Target, an excisionase-family DNA-binding protein from an unclassified Frankia (possibly one domain of it): MAIPRLADAGPPPVLHSPEGGARQLGISRAQMFKLLATGEVASVKIGRLRRIPHGSLVAYVERLQTEQGAA

Starting binder, a nanobody (VHH): QVQLQESGGGLVQAGGSLRLSCAVSGSKIGSLYFGWYRQAPGKQREFVASIESSLKIDYRDSVKGRFTISRDNAKNTVYLQMNSLKPEDTAVYYCNAYSEDDVDDDDDQQYWGQGTQVTVSS

This is the structural model for those sequences.
Amino acid sequence: MAIPRLADAGPPPVLHSPEGGARQLGISRAQMFKLLATGEVASVKIGRLRRIPHGSLVAYVERLQTEQGAA
Amino acid sequence: QVQLQESGGGLVQAGGSLRLSCAVSGSKIGSLYFGWYRQAPGKQREFVASIESSLKIDYRDSVKGRFTISRDNAKNTVYLQMNSLKPEDTAVYYCNAYSEDDVDDDDDQQYWGQGTQVTVSS
């Protein structure tokens, strides 16, 4: 018997599109592009496509927590 | 392909004004988001102002009331009017754009100009 692990949920992508990364953070696409533009969220390019490593999203959240004293 | 060219920078005394322009070639600007960013030596690039294709505008708090972003679609140009300039506004200013139309196959692409220097002396 298999307890469904939400088979459609799967592990997070290694790389996210800007839209996908924005959804992970709960922000707009425009807000994500601001974070990418300032370097607050690190990104890479595959050809012309800008992609966001999952770890970059985690690191951004951790920095916000530290800056706001939530640690 | 979209190309951005900034102009209008220079040396100005504190309290003065400058108007930056961002001329756009290779596309009409009606569907583009535009942002102005700035970077001072030894500092991280920071957001200054943005204008969406819907004409929704946003500003960094420290420039609100002093700077005004606008677009002129007929001239394919975006502007940043900077009034009441302060020495802390000294930086290279960059124009930034991307397509807000996400039905295109390259909708993740951002475009940047080469920057224009603004120096505010005290």

The site centers on a helical stretch of the target that carries Arg29, Phe33, Lys34, Ala37 and Thr38, with Pro18 and Arg51 to the side. The nanobody meets it with framework residues, CDR2 and a long, acidic CDR3. Numbering is sequential along each chain, not by an antibody scheme.

Every structure and binding outcome here is computed, not measured. Each step makes swaps in the binder and is compared with the parent sequence, the best design up to that point.

## Step 1: E100Y and D107W

Q: Is the E100Y/D107W variant predicted to bind more strongly or more weakly than the parent sequence?

A: Neither; it is about on par. In CDR3, Glu100 only grazes target Arg29, whereas Tyr100 rests against Arg29 and Phe33. Trp107 removes a negative charge near target Glu19 but finds no steady partner. Binder positions 98, 99 and 107 all let go of Arg29, so gains and losses may cancel. Neither swap is kept.

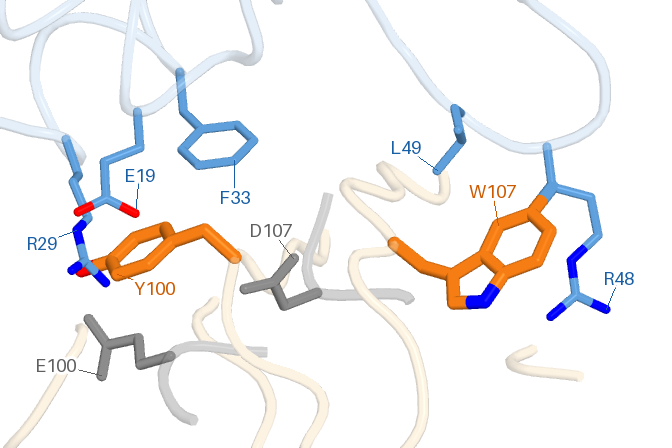
E100Y and D107W near target Glu19, Arg29 and Phe33, with old side chains gray, new ones orange and target residues blue. These views use one predicted model apiece and draw its polar contacts as dashes; the description keeps to bonds found in a majority of the models.

## Step 2: Y33R and Y98F

Q: Is it fair to say that Y33R with Y98F outperforms the parent sequence in predicted binding?

A: No, it underperforms. CDR1 position 33 barely reaches the target with either side chain. In CDR3, Phe98 keeps the tyrosine's contact with target Phe33 but not with Arg29. Binder Asp108 leaves target Pro18 and Arg51, and both it and Asp107 engage Arg48. Either swap could be responsible, and both are dropped.

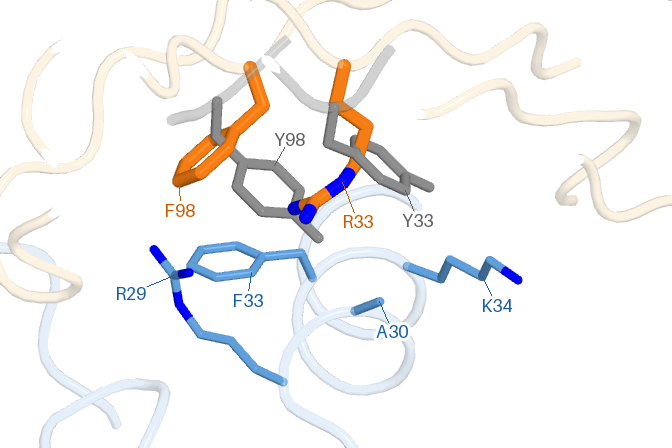
Y33R and Y98F beside target Arg29, Ala30, Phe33 and Lys34.

## Step 3: Y98T and D107W

Q: Could Y98T with D107W boost predicted affinity?

A: No, it likely reduces binding. The short Thr98 reaches target Phe33 but not Arg29, and Trp107 lies against target Arg48. Binder Ser99 loses its backbone hydrogen bond to Arg29, while Asp108 loses target Pro18 and Arg51. D107W was tolerated in step 1, which casts suspicion on Y98T without isolating it. The parent sequence stays.

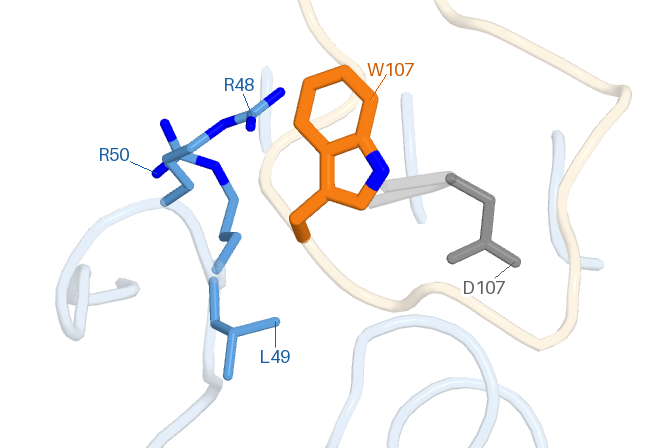
D107W near target Arg48, Leu49 and Arg50, with the old binder laid onto the new pose.

## Step 4: D106G and Q109S

Q: Say we engineer D106G and Q109S into the binder. Is the prediction a gain, a loss or no real change?

A: A loss. Neither original CDR3 residue has a steady contact, and Gly106 only brushes target Leu49. Yet binder Asp108 parts from target Pro18 and Arg51, and Asp105 moves near the like-charged target Glu19. The smaller residues may let the loop settle differently. Both swaps are discarded.

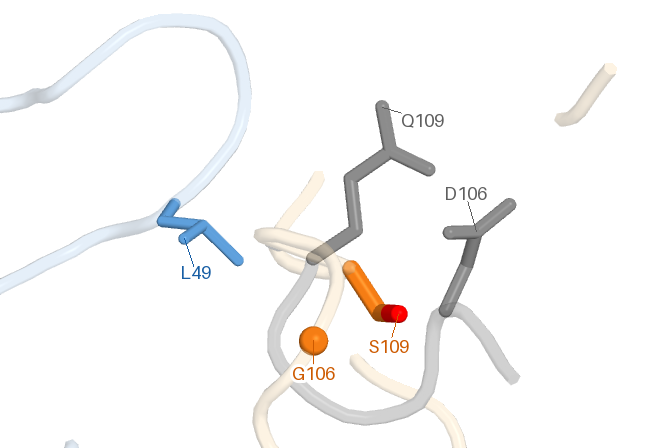
D106G and Q109S with target Leu49, the old binder laid onto the new pose.

## Step 5: S99N

Q: Is S99N expected to be a stronger or weaker binder than the parent sequence?

A: Neither; the two are about level. Serine and asparagine at this CDR3 position both hydrogen-bond to target Arg29 through the backbone, which probably explains why the side chain matters little. Ser99 remains.

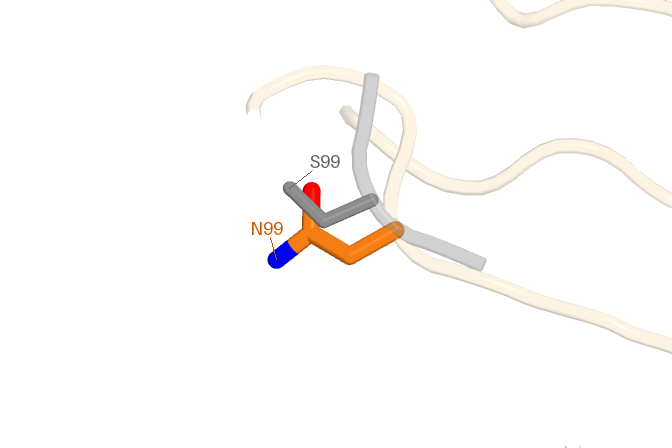
S99N, with no target residue close enough to be drawn.

## Step 6: Y98L and S99N

Q: Do the predictions put Y98L with S99N ahead of the parent sequence?

A: No, it falls behind. Leu98 touches target Phe33 but not Arg29, and Asn99 now has no steady contact. Binder Asp108 loses its salt bridge to target Arg51, and Gln110 comes off Phe33. Since S99N alone was neutral, leucine is the likelier cause. Neither is carried forward.

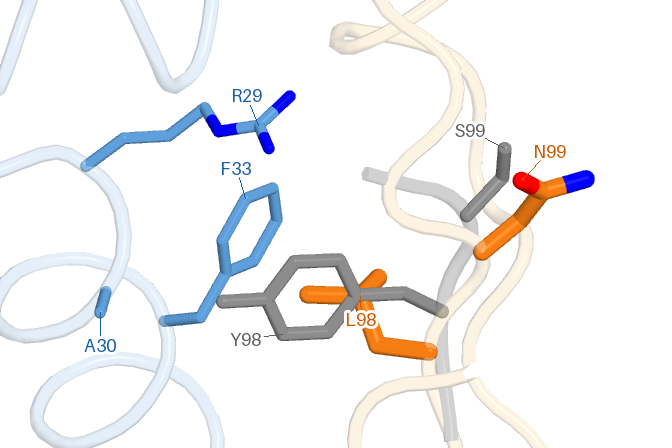
Y98L and S99N beside target Arg29, Ala30 and Phe33.

## Step 7: Q110M

Q: Could Q110M raise the binder's predicted affinity?

A: Yes, it likely boosts binding. Gln110, late in CDR3, touches only target Phe33. Methionine spreads across Phe33, Leu36, Ala37 and Arg50, and neighboring binder Gln109 settles against target Arg48. A flexible, nonpolar chain plausibly suits this largely hydrophobic patch better than an amide that needs hydrogen-bond partners. Q110M joins the parent sequence.

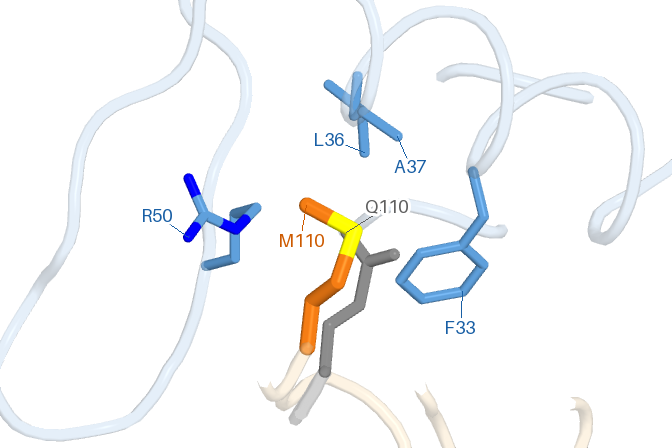
Q110M with target Phe33, Leu36, Ala37 and Arg50.

## Step 8: Y98L

Q: Suppose Y98L goes in alone. Gain, loss or no real change in modelled binding?

A: Loss. Leucine again keeps target Phe33 and gives up Arg29, and binder Asp108 detaches from target Pro18 and Arg51. Hydrophobicity alone seems insufficient here, perhaps because a branched chain lacks the reach and flat face of a ring. Tyr98 stays.

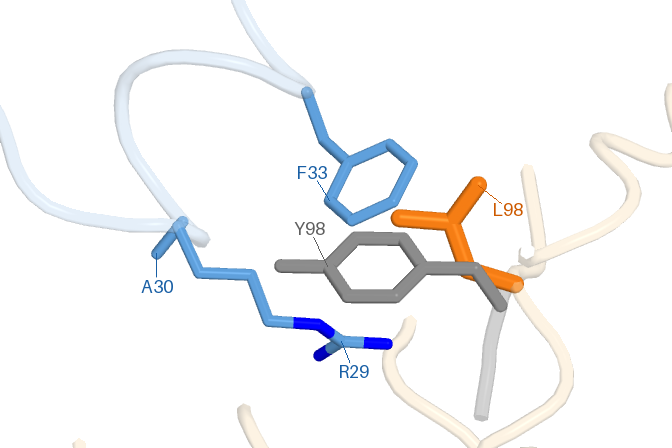
Y98L next to target Arg29, Ala30 and Phe33.

## Step 9: Y98Q

Q: Does Y98Q make a stronger or weaker predicted binder than the parent sequence?

A: Weaker. Gln98 rests on target Phe33 and hydrogen-bonds to its backbone, but misses Arg29. Binder Ser99 also loses Arg29, and Met110 loses Phe33. Those new bonds and fresh contacts from binder Tyr33 and Glu52 to target Ala30 apparently cannot replace what the ring provides. The swap is dropped.

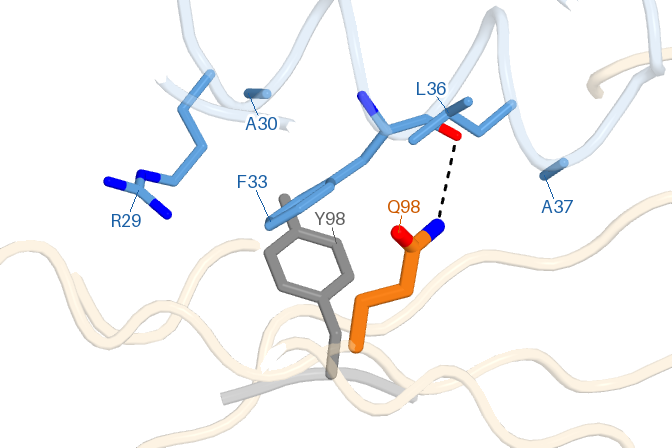
Y98Q among target Arg29, Ala30, Phe33, Leu36 and Ala37.

## Step 10: D102P

Q: Is it fair to expect D102P to outperform the parent sequence?

A: Yes, it comes out ahead in predicted binding. Asp102 has no steady contact, whereas proline lies against target Arg29, which binder Tyr98 releases. That exchange alone does not clearly explain the gain. Proline restricts the backbone and may steady CDR3. D102P enters the parent sequence alongside Q110M.

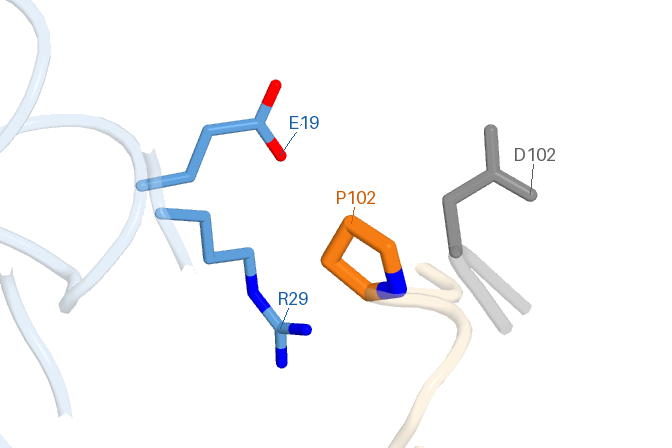
D102P near target Glu19 and Arg29.

## Step 11: Y98D and P102Q

Q: Could Y98D with P102Q improve modelled affinity?

A: No, it likely reduces binding greatly. Asp98 still meets target Phe33, and Gln102 touches both Arg29 and Phe33. However, binder Asp108 loses target Pro18 and Arg51, and Gln109 loses Arg48. A charge against a nonpolar ring and the removal of proline could both be costly. Both swaps are rejected.

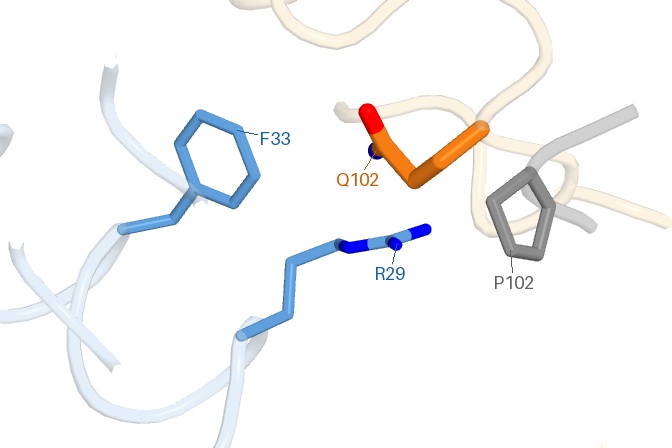
P102Q by target Arg29 and Phe33, with the old binder laid onto the new pose.

## Step 12: N96G

Q: Say we introduce N96G. Gain, loss or no real change in predicted binding?

A: A large loss. Asn96, at the base of CDR3, only skims target Ala37, and glycine has no steady contact. Target Arg29 passes from binder Pro102 back to Tyr98. These small shifts do not explain so large a drop; glycine may loosen the loop's foundation. Asn96 is retained.

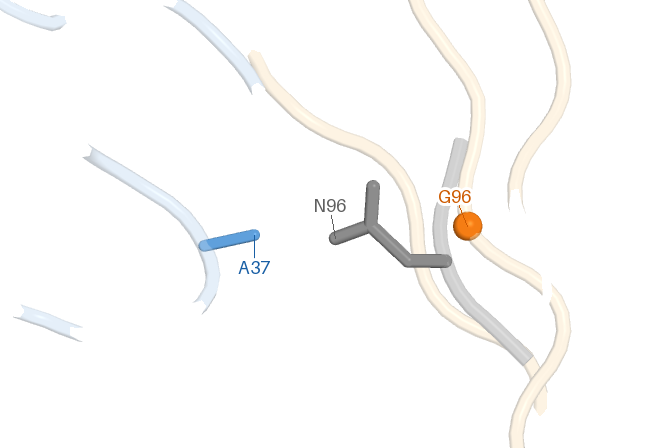
N96G beside target Ala37.

## Step 13: D108S

Q: Is D108S predicted to bind more or less strongly than the parent sequence?

A: Neither; it is roughly equal. Serine keeps this CDR3 position against target Pro18 but gives up the salt bridge to Arg51, while binder Tyr98 regains target Arg29. The bridge thus seems dispensable here, and its loss in earlier steps may have been a symptom of the loop shifting. Asp108 stays.

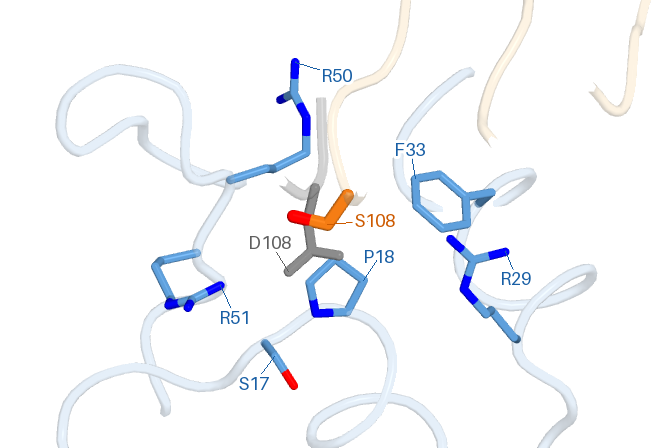
D108S with target Ser17, Pro18, Arg50 and Arg51.

## Step 14: D107L

Q: Can we say that D107L beats the parent sequence in computed binding?

A: No, performance is on par. Asp107 now only grazes target Arg48, whereas Leu107 lies against Arg29 and hydrogen-bonds to it through the backbone. Binder Tyr98 also reaches Arg29 as Pro102 leaves it, and Asp108 adds contacts with target Leu49 and Arg50. More contacts need not mean better predicted binding. The swap is not kept.

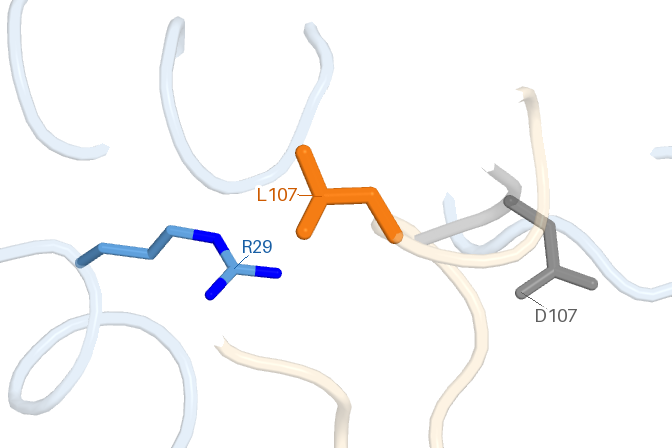
D107L at target Arg29, with the old binder laid onto the new pose.

## Step 15: Y33N and D107Y

Q: Could Y33N with D107Y strengthen predicted binding?

A: Yes, it likely does. CDR1 position 33 has no steady contact before or after. Tyr107 trades the aspartate's faint contact with target Arg48 for packing and a backbone hydrogen bond at Arg29. Binder Glu100 gains a salt bridge to Arg29, while Pro102 moves off it. An aromatic ring and a carboxylate both suit arginine, but neither swap is tested alone, so the credit belongs to the pair. Both join the parent sequence.

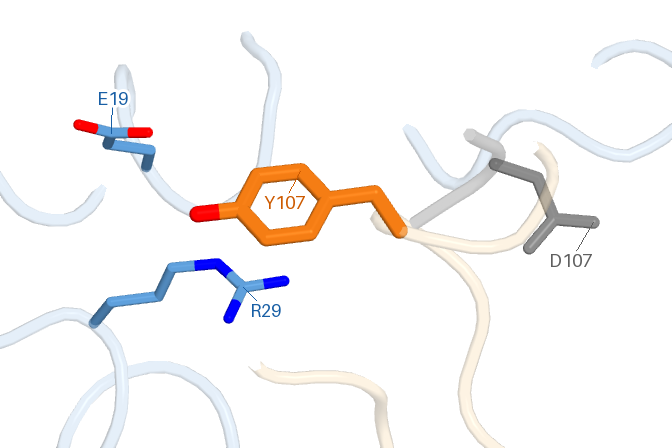
D107Y near target Glu19 and Arg29, with the old binder laid onto the new pose.

## Step 16: D58E

Q: Suppose we make D58E. Is a gain, a loss or no real change expected?

A: No real change. Aspartate and glutamate at this CDR2 position both form a salt bridge with target Lys34. The flexible lysine can probably accommodate either length of acid. Asp58 remains.

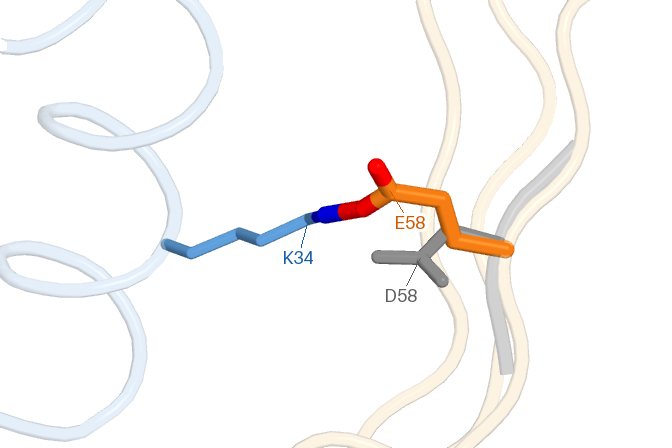
D58E facing target Lys34.

## Step 17: Y98F and E100T

Q: Is the Y98F/E100T variant a stronger or weaker predicted binder than the parent sequence?

A: Neither; it is about even. Phe98 keeps target Phe33 and exchanges Arg29 for Ala30. Thr100 cannot form the salt bridge and barely reaches Arg29. In this setting, neither the tyrosine hydroxyl nor that bridge looks essential, though the swaps could offset each other. The parent sequence is unchanged.

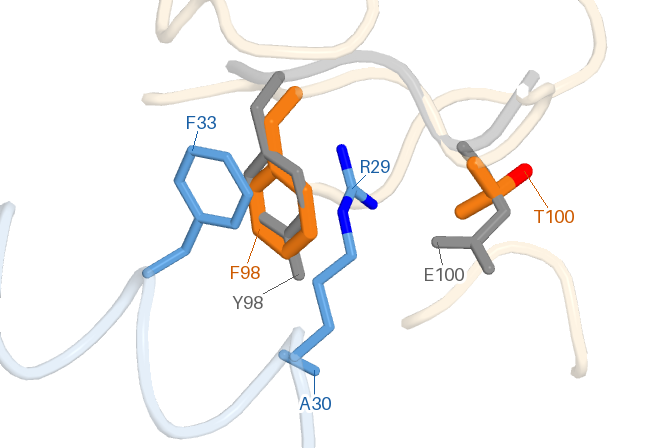
Y98F and E100T with target Arg29, Ala30 and Phe33.

## Step 18: D105N

Q: Would D105N be expected to outperform the parent sequence?

A: No, predicted binding is level. Both side chains at this CDR3 position only brush target Arg48, so the charge probably contributes little. Asp105 stays.

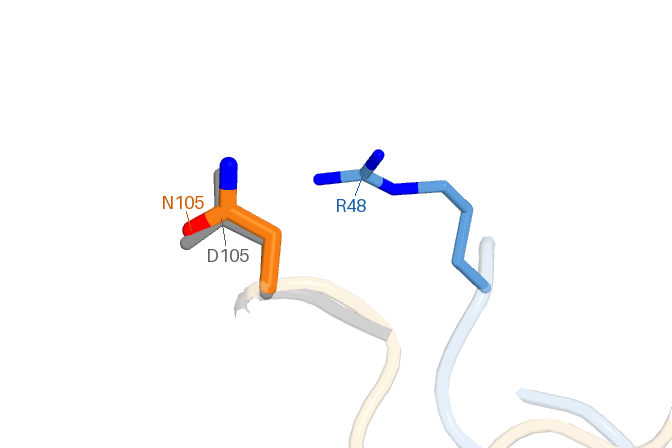
D105N near target Arg48.

## What the predictions favor

The best design carries Y33N, D102P, D107Y and Q110M. Its modelled interface is confident, and its predicted binding is far better than that of the starting binder.

Final sequence: QVQLQESGGGLVQAGGSLRLSCAVSGSKIGSLNFGWYRQAPGKQREFVASIESSLKIDYRDSVKGRFTISRDNAKNTVYLQMNSLKPEDTAVYYCNAYSEDPVDDDYDQMYWGQGTQVTVSS

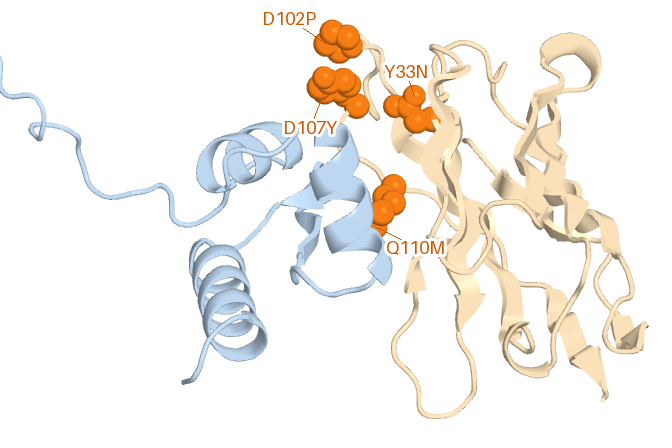
The whole final complex, with the target pale blue, the binder pale orange and side chains that differ from the start as orange spheres.

The predictions favor nonpolar cover for target Phe33, Leu36 and Ala37, supplied by methionine at binder position 110 and an aromatic ring at 98. Tyrosine is the safest choice at 98. Phenylalanine holds level in one pairing and falls behind in another, while every nonaromatic variant fares worse.

Around target Arg29, the favored arrangement combines binder Tyr98, the Ser99 backbone, Glu100 and Tyr107, the last supported only together with Asn33. Proline at 102 is favored too, although it ends with no steady contact.

At the edges, binder Tyr37, Gln44, Phe47 and Trp112 hold target Lys34, Ala37 and Thr38, but are never varied. Either acid serves at binder position 58 opposite Lys34. Binder Asp106 and Asp108 pair with target Arg48 and Arg51, though the latter bridge appears optional.

Above all, the predictions argue against glycine at binder position 96 and against removing the ring at 98. They also disfavor shrinking 106 and 109 together, a reminder that CDR3 residues can matter even when they scarcely touch the target.